The site on this bacterial toxin, a member of the RelE/ParE family of type II toxin-antitoxin systems, posed a mixed chemical problem. Exposed leucines lay among charged and polar side chains, next to a loop rich in glycine. A nanobody had to cover this patchwork while compensating for the water it displaced.

Target: MAWTTDYTDTALKQLRGLDKQSAKRILDFMDERVSGRDDPRAAGKALTGPLGGLWRYRVGDFRVICDIQDGALRVLVLQLGNRRDIYR

Starting nanobody: QVQLQESGGGLVQAGGSLRLSCAASGSSIRDIIMGWYRQAPGKQRELVAHSFPAGSTNYADSVKGRFTISRDNAKNTVYLQMNSLKPEDTAVYYCNAVELLPTGGYAQYWGQGTQVTVSS

Modelled complex:
């Protein structure tokens, strides 16, 4: 089974706002460790609270918030940002 | 900024059905995580259901199979269809919106709630 990774417009804007090395690291992580695997949940953790039902990956200093769509074999990146950001 | 207005609550007999509505204004819900929470007297507010922008949904175990969350982006409205209602579903139901921010956090908005009472 081949999972695909897609990005929302918001997530793409956030990527364009990062330095090139950080953006590449995130893109490589998603391509190599998520899209190319049978189980996108093998890495990362489920979120709880207001973001419950979403999934989080950690890539260096960044968090990558995703909607894992099992029916479509698609991991949709909704948001990414520095781990120092506070989620409420 | 998002303002939320619930409607559709009321008194219903056990086994019955009810549909809640949440009209949003101030921003489109298309890219917003929409949800329903409920709070019974003396209890903590608890998640009932989430509706994600791309169509995914998530439900509390206690309502799975009985409740359905849906959205109508054209009407900027989210619904909660509640079937096979039980006295335990009696609570104030709150509409919730979670907007993921470009800066990496989120903003959260709440409606004022609508009472659902299920009689035995």

Every structure and outcome here came from a model's prediction, and none from an experiment. Numbering runs sequentially along each chain and follows no antibody scheme. Residues belong to the nanobody, whose binding loops are CDR1, CDR2 and CDR3, unless identified as the target's. Each step was compared with the current lead, initially the starting nanobody.

## Step 1: Y106D

Y106 in CDR3, which rested against target P50, L51 and Y87, became aspartate. The variant ranked far lower and could not be placed reliably on the target. A short, charged side chain was probably a poor substitute for a ring on this nonpolar surface.

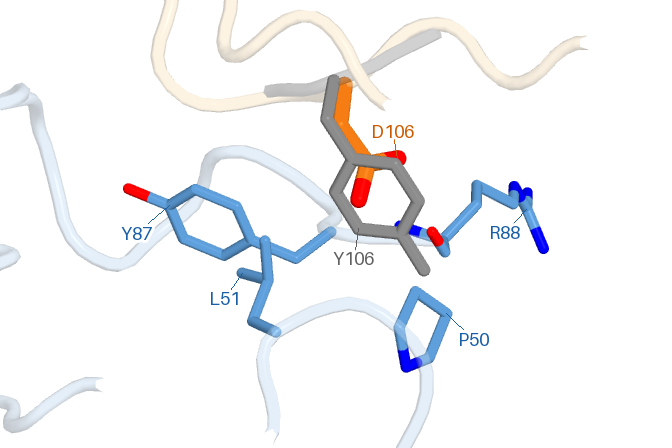
Y106D laid onto the earlier design's pose, with the old side chain in gray, the new one in orange and target P50, L51, Y87 and R88 in blue. Only one of the repeated predictions is pictured each time, with dashes for its possible hydrogen bonds; a bond that most other predictions lack is treated as absent in the text.

## Step 2: S56G

S56G removed a CDR2 hydroxyl that hydrogen-bonded to target D67. The substitution was predicted to be helpful and entered the current lead. G56 only grazed target D67 and Q69, but elsewhere R30 gained a salt bridge to target D9 and P53 met target L78, although D31 also approached the like-charged target D9. Losing the side chain may have let the nanobody settle differently.

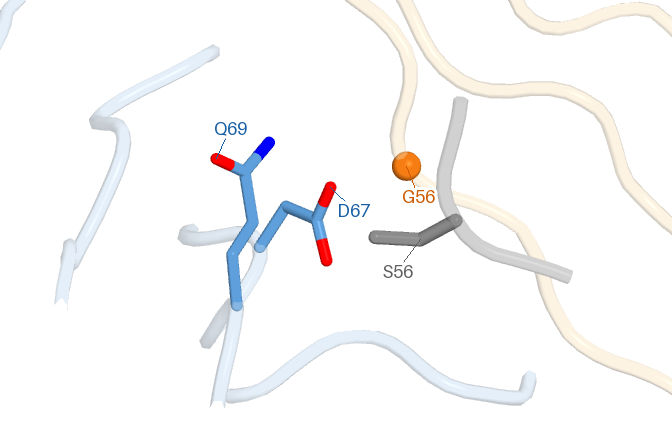
S56G beside target D67 and Q69.

## Step 3: I33V/G56Y

This pair shortened I33 in CDR1, which lightly touched target L51 and L54, and enlarged G56 near target D67 and Q69. It was expected to reduce affinity sharply. No reliable pose emerged, so crowding by tyrosine could not be distinguished from lost packing at position 33.

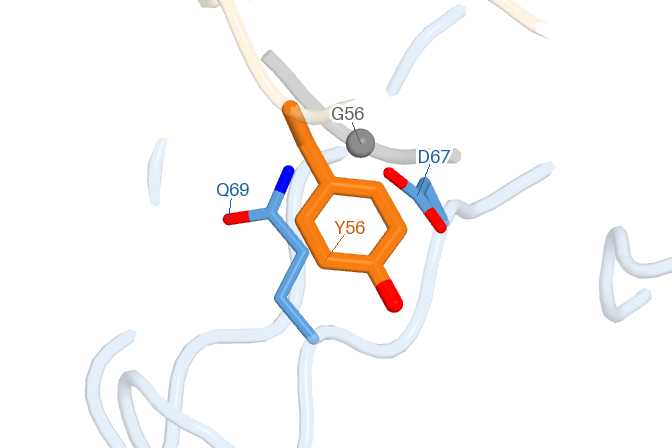
G56Y with target D67 and Q69.

## Step 4: Y106G

Y106G removed the ring lying against target P50 and L51. The prediction was strongly unfavorable, and the binding pose became uncertain. Since glycine added no charge, loss of the ring was a likely problem in both this variant and Y106D.

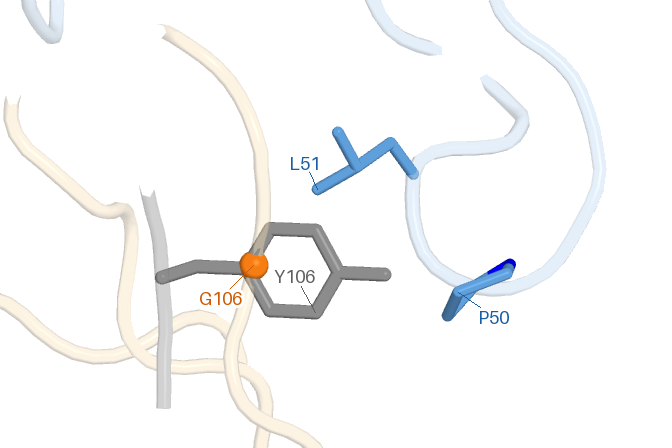
Y106G next to target P50 and L51.

## Step 5: L100V

L100 in CDR3, nestled against target L78 and Q79, was shortened to valine. This variant was predicted to bind much more weakly, and no dependable complex was found. Valine is also hydrophobic, but it branches closer to the backbone and probably lacked the necessary reach.

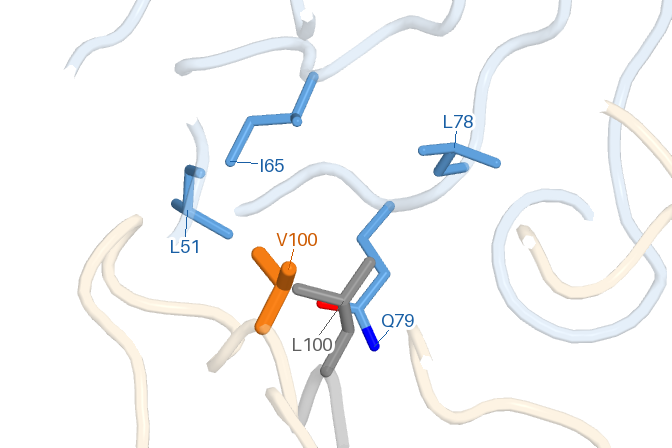
L100V among target L51, I65, L78 and Q79.

## Step 6: A54K

Lysine replaced A54 in CDR2, whose backbone hydrogen-bonded to target R74. The variant ranked far higher and became the current lead. K54 kept that bond and added a salt bridge to target D6, a hydrogen bond to the backbone of target Y7 and packing against target L76. Elsewhere, D31 gained contacts with target T8 and T10, while H50 lost its bond to target P50. Lysine apparently suited both local chemistries, laying its carbon chain on a leucine while its charged tip reached an acid.

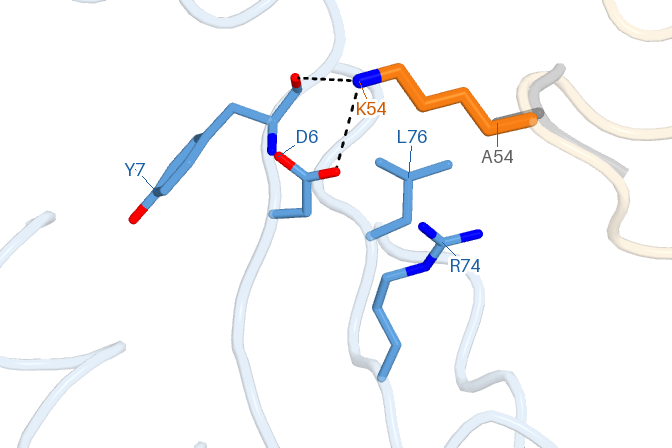
A54K with target D6, Y7, R74 and L76.

## Step 7: P102Q

P102 in CDR3, which made a backbone hydrogen bond to target Q14, became glutamine. The substitution was predicted to be harmless but offered no clear gain, and it was not kept. Q102 preserved the bond and leaned on target K13, a contact that perhaps only offset the loss of proline's rigidity.

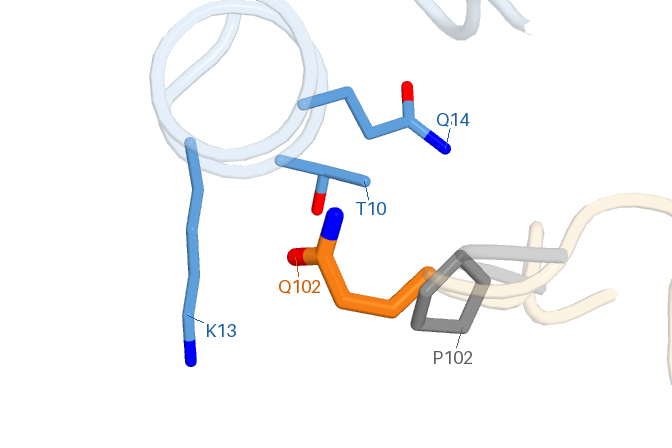
P102Q near target T10, K13 and Q14.

## Step 8: R30S/F52L

These substitutions altered R30 in CDR1, salt-bridged to target D9, and F52 in CDR2, which covered target G53, L54 and D67. Together they were predicted to destabilize the complex greatly. S30 made no lasting contact, L52 no longer reached target G53, and D31 lost its hold on target T8 and T10. A loosened CDR1 was a plausible cause, but neither substitution was tested alone.

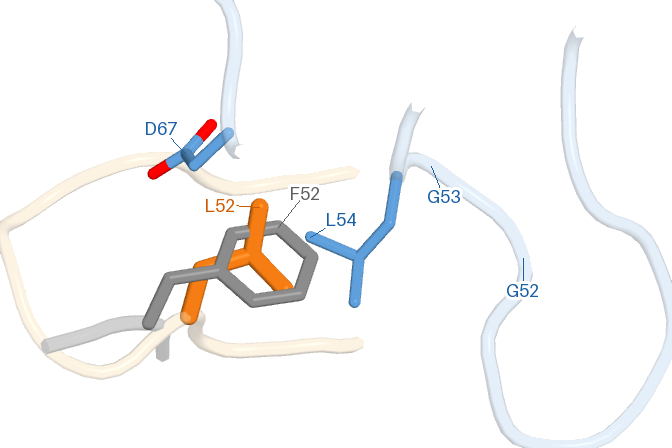
F52L against target G52, G53, L54 and D67.

## Step 9: K54R

Arginine replaced K54, which engaged target D6, Y7, R74 and L76. The variant ranked lower. R54 retained the salt bridge and packing, but the bond to target Y7 disappeared and its backbone bond moved from target R74 to Q69. Charge alone seemed insufficient, and arginine's broader tip may have fitted less well.

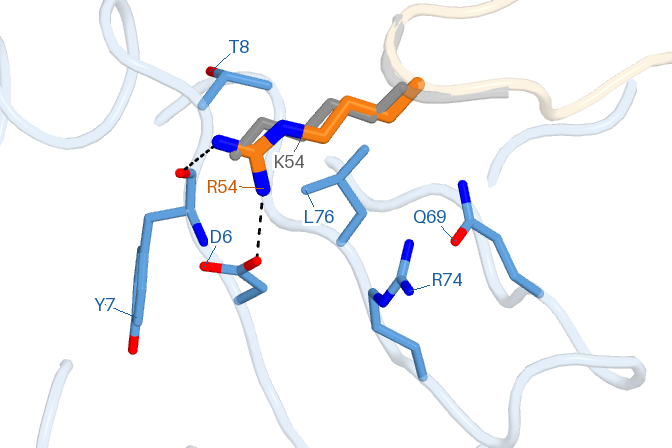
K54R amid target D6, Y7, Q69, R74 and L76.

## Step 10: D31E/P102Q

D31 in CDR1, which touched target T8 and hydrogen-bonded to target T10, was lengthened, while P102, bonded to target Q14, again became glutamine. The pair was expected to enhance affinity, and both substitutions were carried forward. E31 kept the earlier contacts, packed against target D9 despite their shared charge, and hydrogen-bonded to its backbone. Q102 added contacts with target T10 and K13. Because P102Q alone had been neutral, glutamate's longer reach was the likelier cause, though the two may have cooperated.

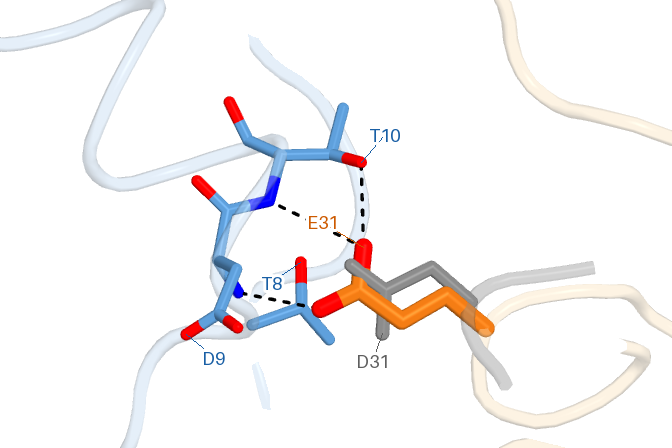
D31E alongside target T8, D9 and T10.

## Step 11: H50D/V98I

This step changed H50 in CDR2, hydrogen-bonded to the backbone of target G52, and V98 in CDR3, which skimmed target P50 and L51. The combination was predicted to be very harmful. I98 pressed against target P50, but D50 found no stable partner, and R30, F52 and Q102 each lost an interaction. Aspartate normally cannot donate a hydrogen bond to a backbone carbonyl, which may have mattered, as may the added bulk at position 98.

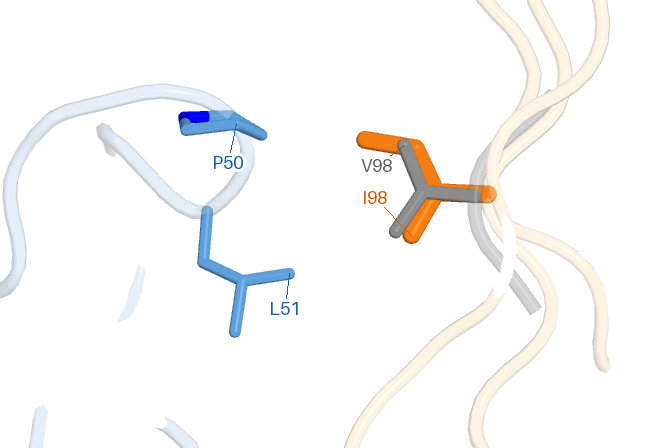
V98I beside target P50 and L51.

## Step 12: K54Y/Q102P

Tyrosine replaced K54, the partner of target D6, and proline returned in place of Q102, which contacted target T10, K13 and Q14. Weaker binding was predicted. Y54 lay against target T8 and L76 without a salt bridge, and P102 kept only the backbone bond to target Q14. The missing charge was a reasonable suspect, although its effect was not isolated.

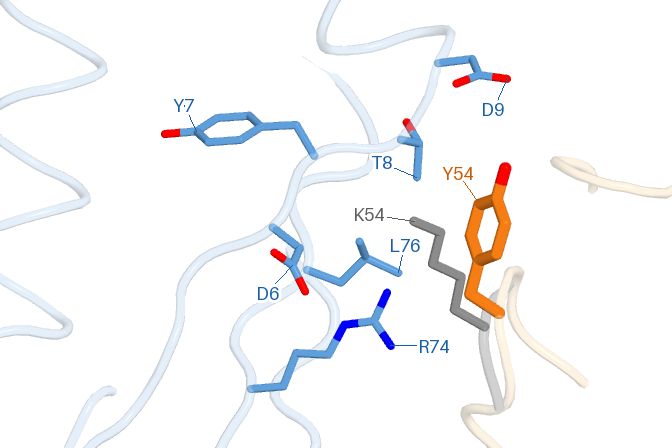
K54Y with target D6, T8, R74 and L76.

## Step 13: Y106F

Y106F took only the hydroxyl off the ring covering target P50 and L51. The variant ranked below the current lead. F106 touched the same residues, so the contacts did not explain the preference for tyrosine.

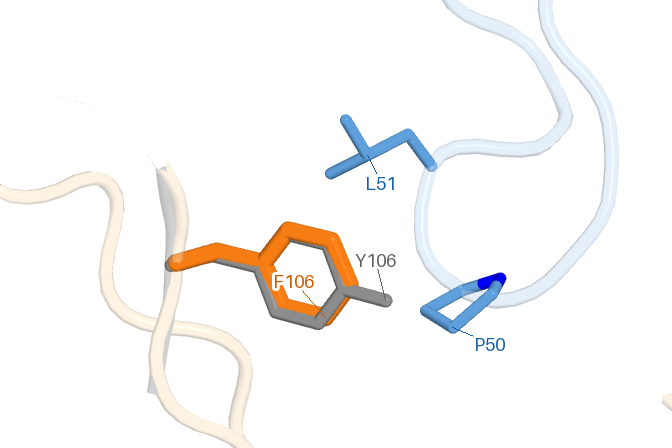
Y106F over target P50 and L51.

## Step 14: H50K/F52K

Lysines replaced H50, bonded to target G52, and F52, which lay across target G53, L54 and D67. The pair was predicted to stabilize the complex and joined the current lead. K50 hydrogen-bonded to the backbones of target P50 and G52, while K52 bonded to the backbone of target G53 and formed a salt bridge with target D67. P53 gained a backbone bond to target Q69 and L100 reached target L51, though Q102 lost its bond to target T10. Flexible, positively charged donors probably suited the loop's exposed carbonyls and the nearby acid, but the credit belonged to the pair.

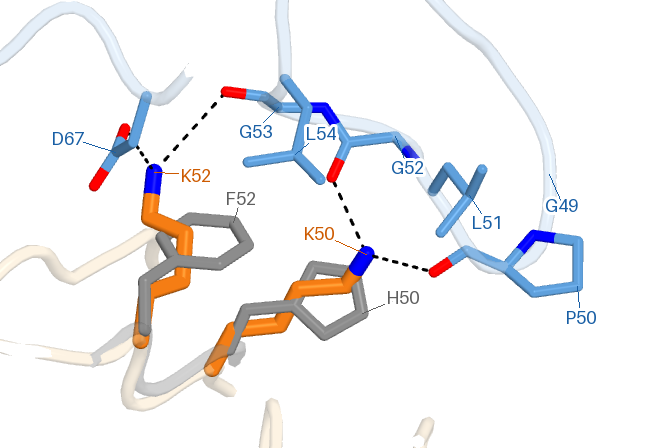
H50K/F52K around target P50, G52, G53, L54 and D67.

## Step 15: I33F

I33, by now packed against target L54, became phenylalanine. A large loss of affinity was predicted. F33 touched target L78 as well as L54, but R30 lost its salt bridge and E31 lost contacts with target T8 and D9. The larger ring may have pushed CDR1 out of position, costing more than its extra packing supplied.

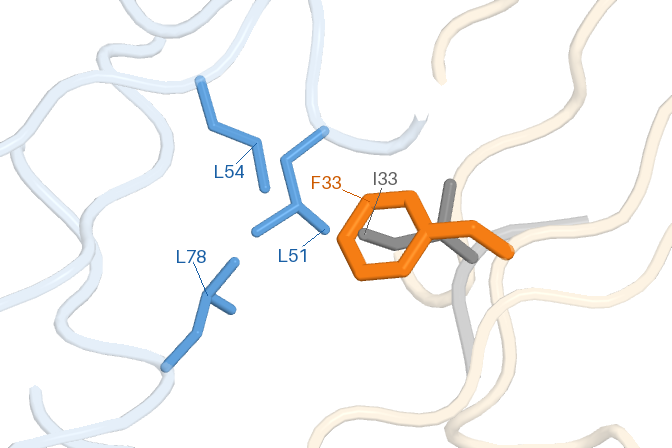
I33F among target L51, L54 and L78.

## Step 16: E31S/G105T

Serine replaced E31, which gripped target T8, D9 and T10, and threonine replaced G105 in CDR3, whose backbone bonded to target Q79. This design ranked much lower. S31 merely brushed target T10, and T105 traded its bond for glancing contact with target Y87 and R88. The R30 salt bridge also vanished. Serine was probably too short and threonine may have distorted CDR3, with either able to contribute.

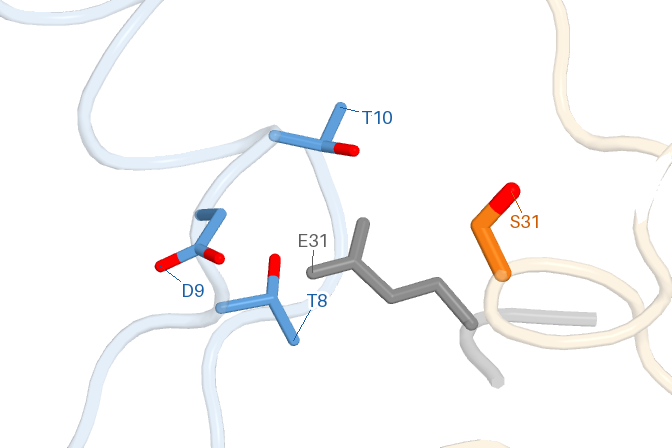
E31S facing target T8, D9 and T10.

## Step 17: G56R

Arginine was placed at G56, on the fringe of target D67 and Q69. The substitution was predicted to be harmful. R56 formed no salt bridge and only skimmed target G71, while K50, K52 and P53 each lost a hydrogen bond. In keeping with the earlier serine and tyrosine variants, a side chain here seemed to interfere with the seating of CDR2.

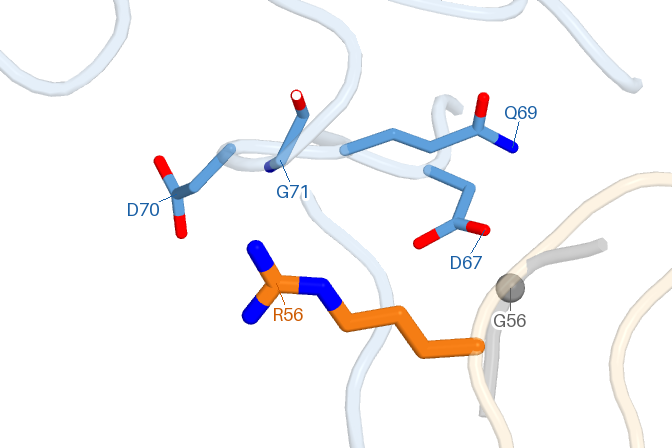
G56R near target D67, Q69, D70 and G71.

## Step 18: V98A

V98, in marginal contact with target P50 and L51, was trimmed to alanine. The variant was expected to bind more weakly. A98 had no persistent contact, and although L100 gained target I65, interactions were lost at E31, P53 and L101. Valine may have helped support the loops despite touching little itself.

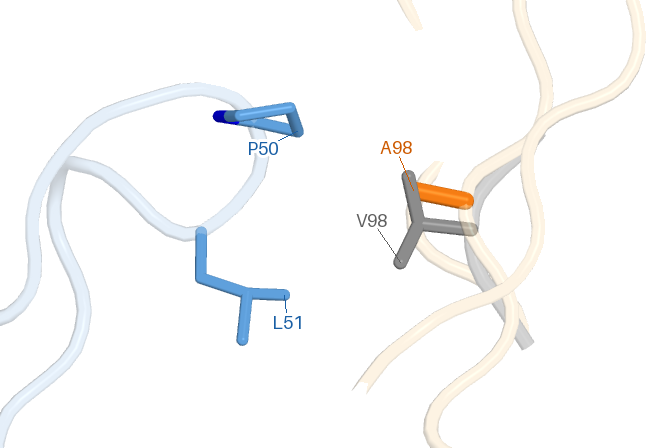
V98A next to target P50 and L51.

## Step 19: N58K/G105S

N58 in CDR2, which grazed target G52 and G53, became lysine, and G105, bonded to target Q79, became serine. Marked destabilization of the complex was predicted. K58 remained peripheral, S105 lost the backbone bond, and E31, P53 and L101 each gave up a contact. Both replacements of G105 had broken that bond, suggesting a need for glycine, though neither was tried alone.

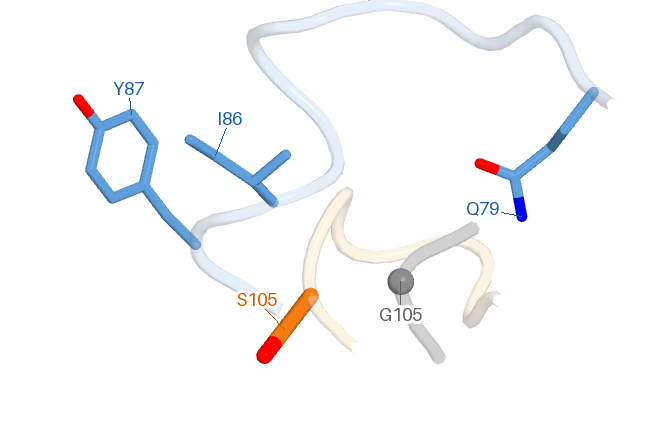
G105S with target Q79, I86 and Y87.

## The resulting design

The best design came from step 14 and carried D31E/H50K/F52K/A54K/S56G/P102Q. It ranked far above the starting nanobody, and its interface was predicted with confidence.

Final nanobody: QVQLQESGGGLVQAGGSLRLSCAASGSSIREIIMGWYRQAPGKQRELVAKSKPKGGTNYADSVKGRFTISRDNAKNTVYLQMNSLKPEDTAVYYCNAVELLQTGGYAQYWGQGTQVTVSS

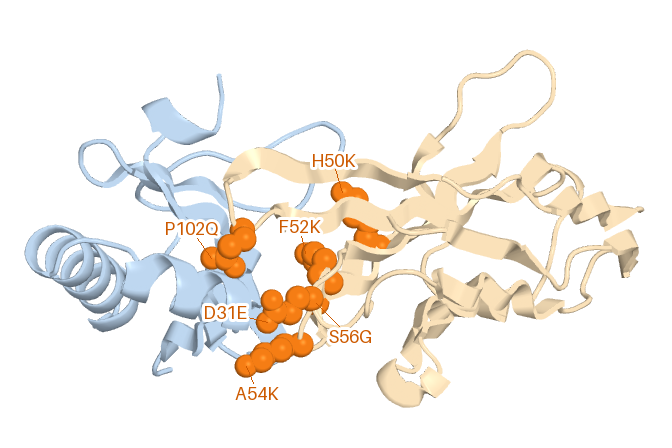
The final complex, with the target in pale blue, the nanobody in pale orange and the side chains that differ from the start as orange spheres.

## What the predictions favored

In CDR2, the predictions favored lysines facing the target's acids and exposed backbone. K54, reaching target D6 and lying on target L76, gave the only large gain in a single step, and arginine did not match it. K50 and K52 together engaged the target's glycine-rich loop and D67, while position 56 did best as glycine.

In CDR1, the favored arrangement paired R30 with target D9, ran a glutamate at position 31 along target T8 to T10, and kept the moderately sized I33 against target L54. In CDR3, it placed L100 on target L51, L78 and Q79, and Y106 on target P50 and L51. Backbone bonds from L101, Q102 and G105 tied this loop to target Q14 and Q79, and position 102 accepted either proline or glutamine.

The predictions argued against shrinking V98, L100 or Y106 and against adding bulk at positions 33 and 56. With less certainty, because the substitutions came in pairs, they also disfavored an acid at position 50, serine at 30 or 31, and a side chain at 105. Extra contact at one position was a poor trade when it came with the loss of the polar contacts made by CDR1.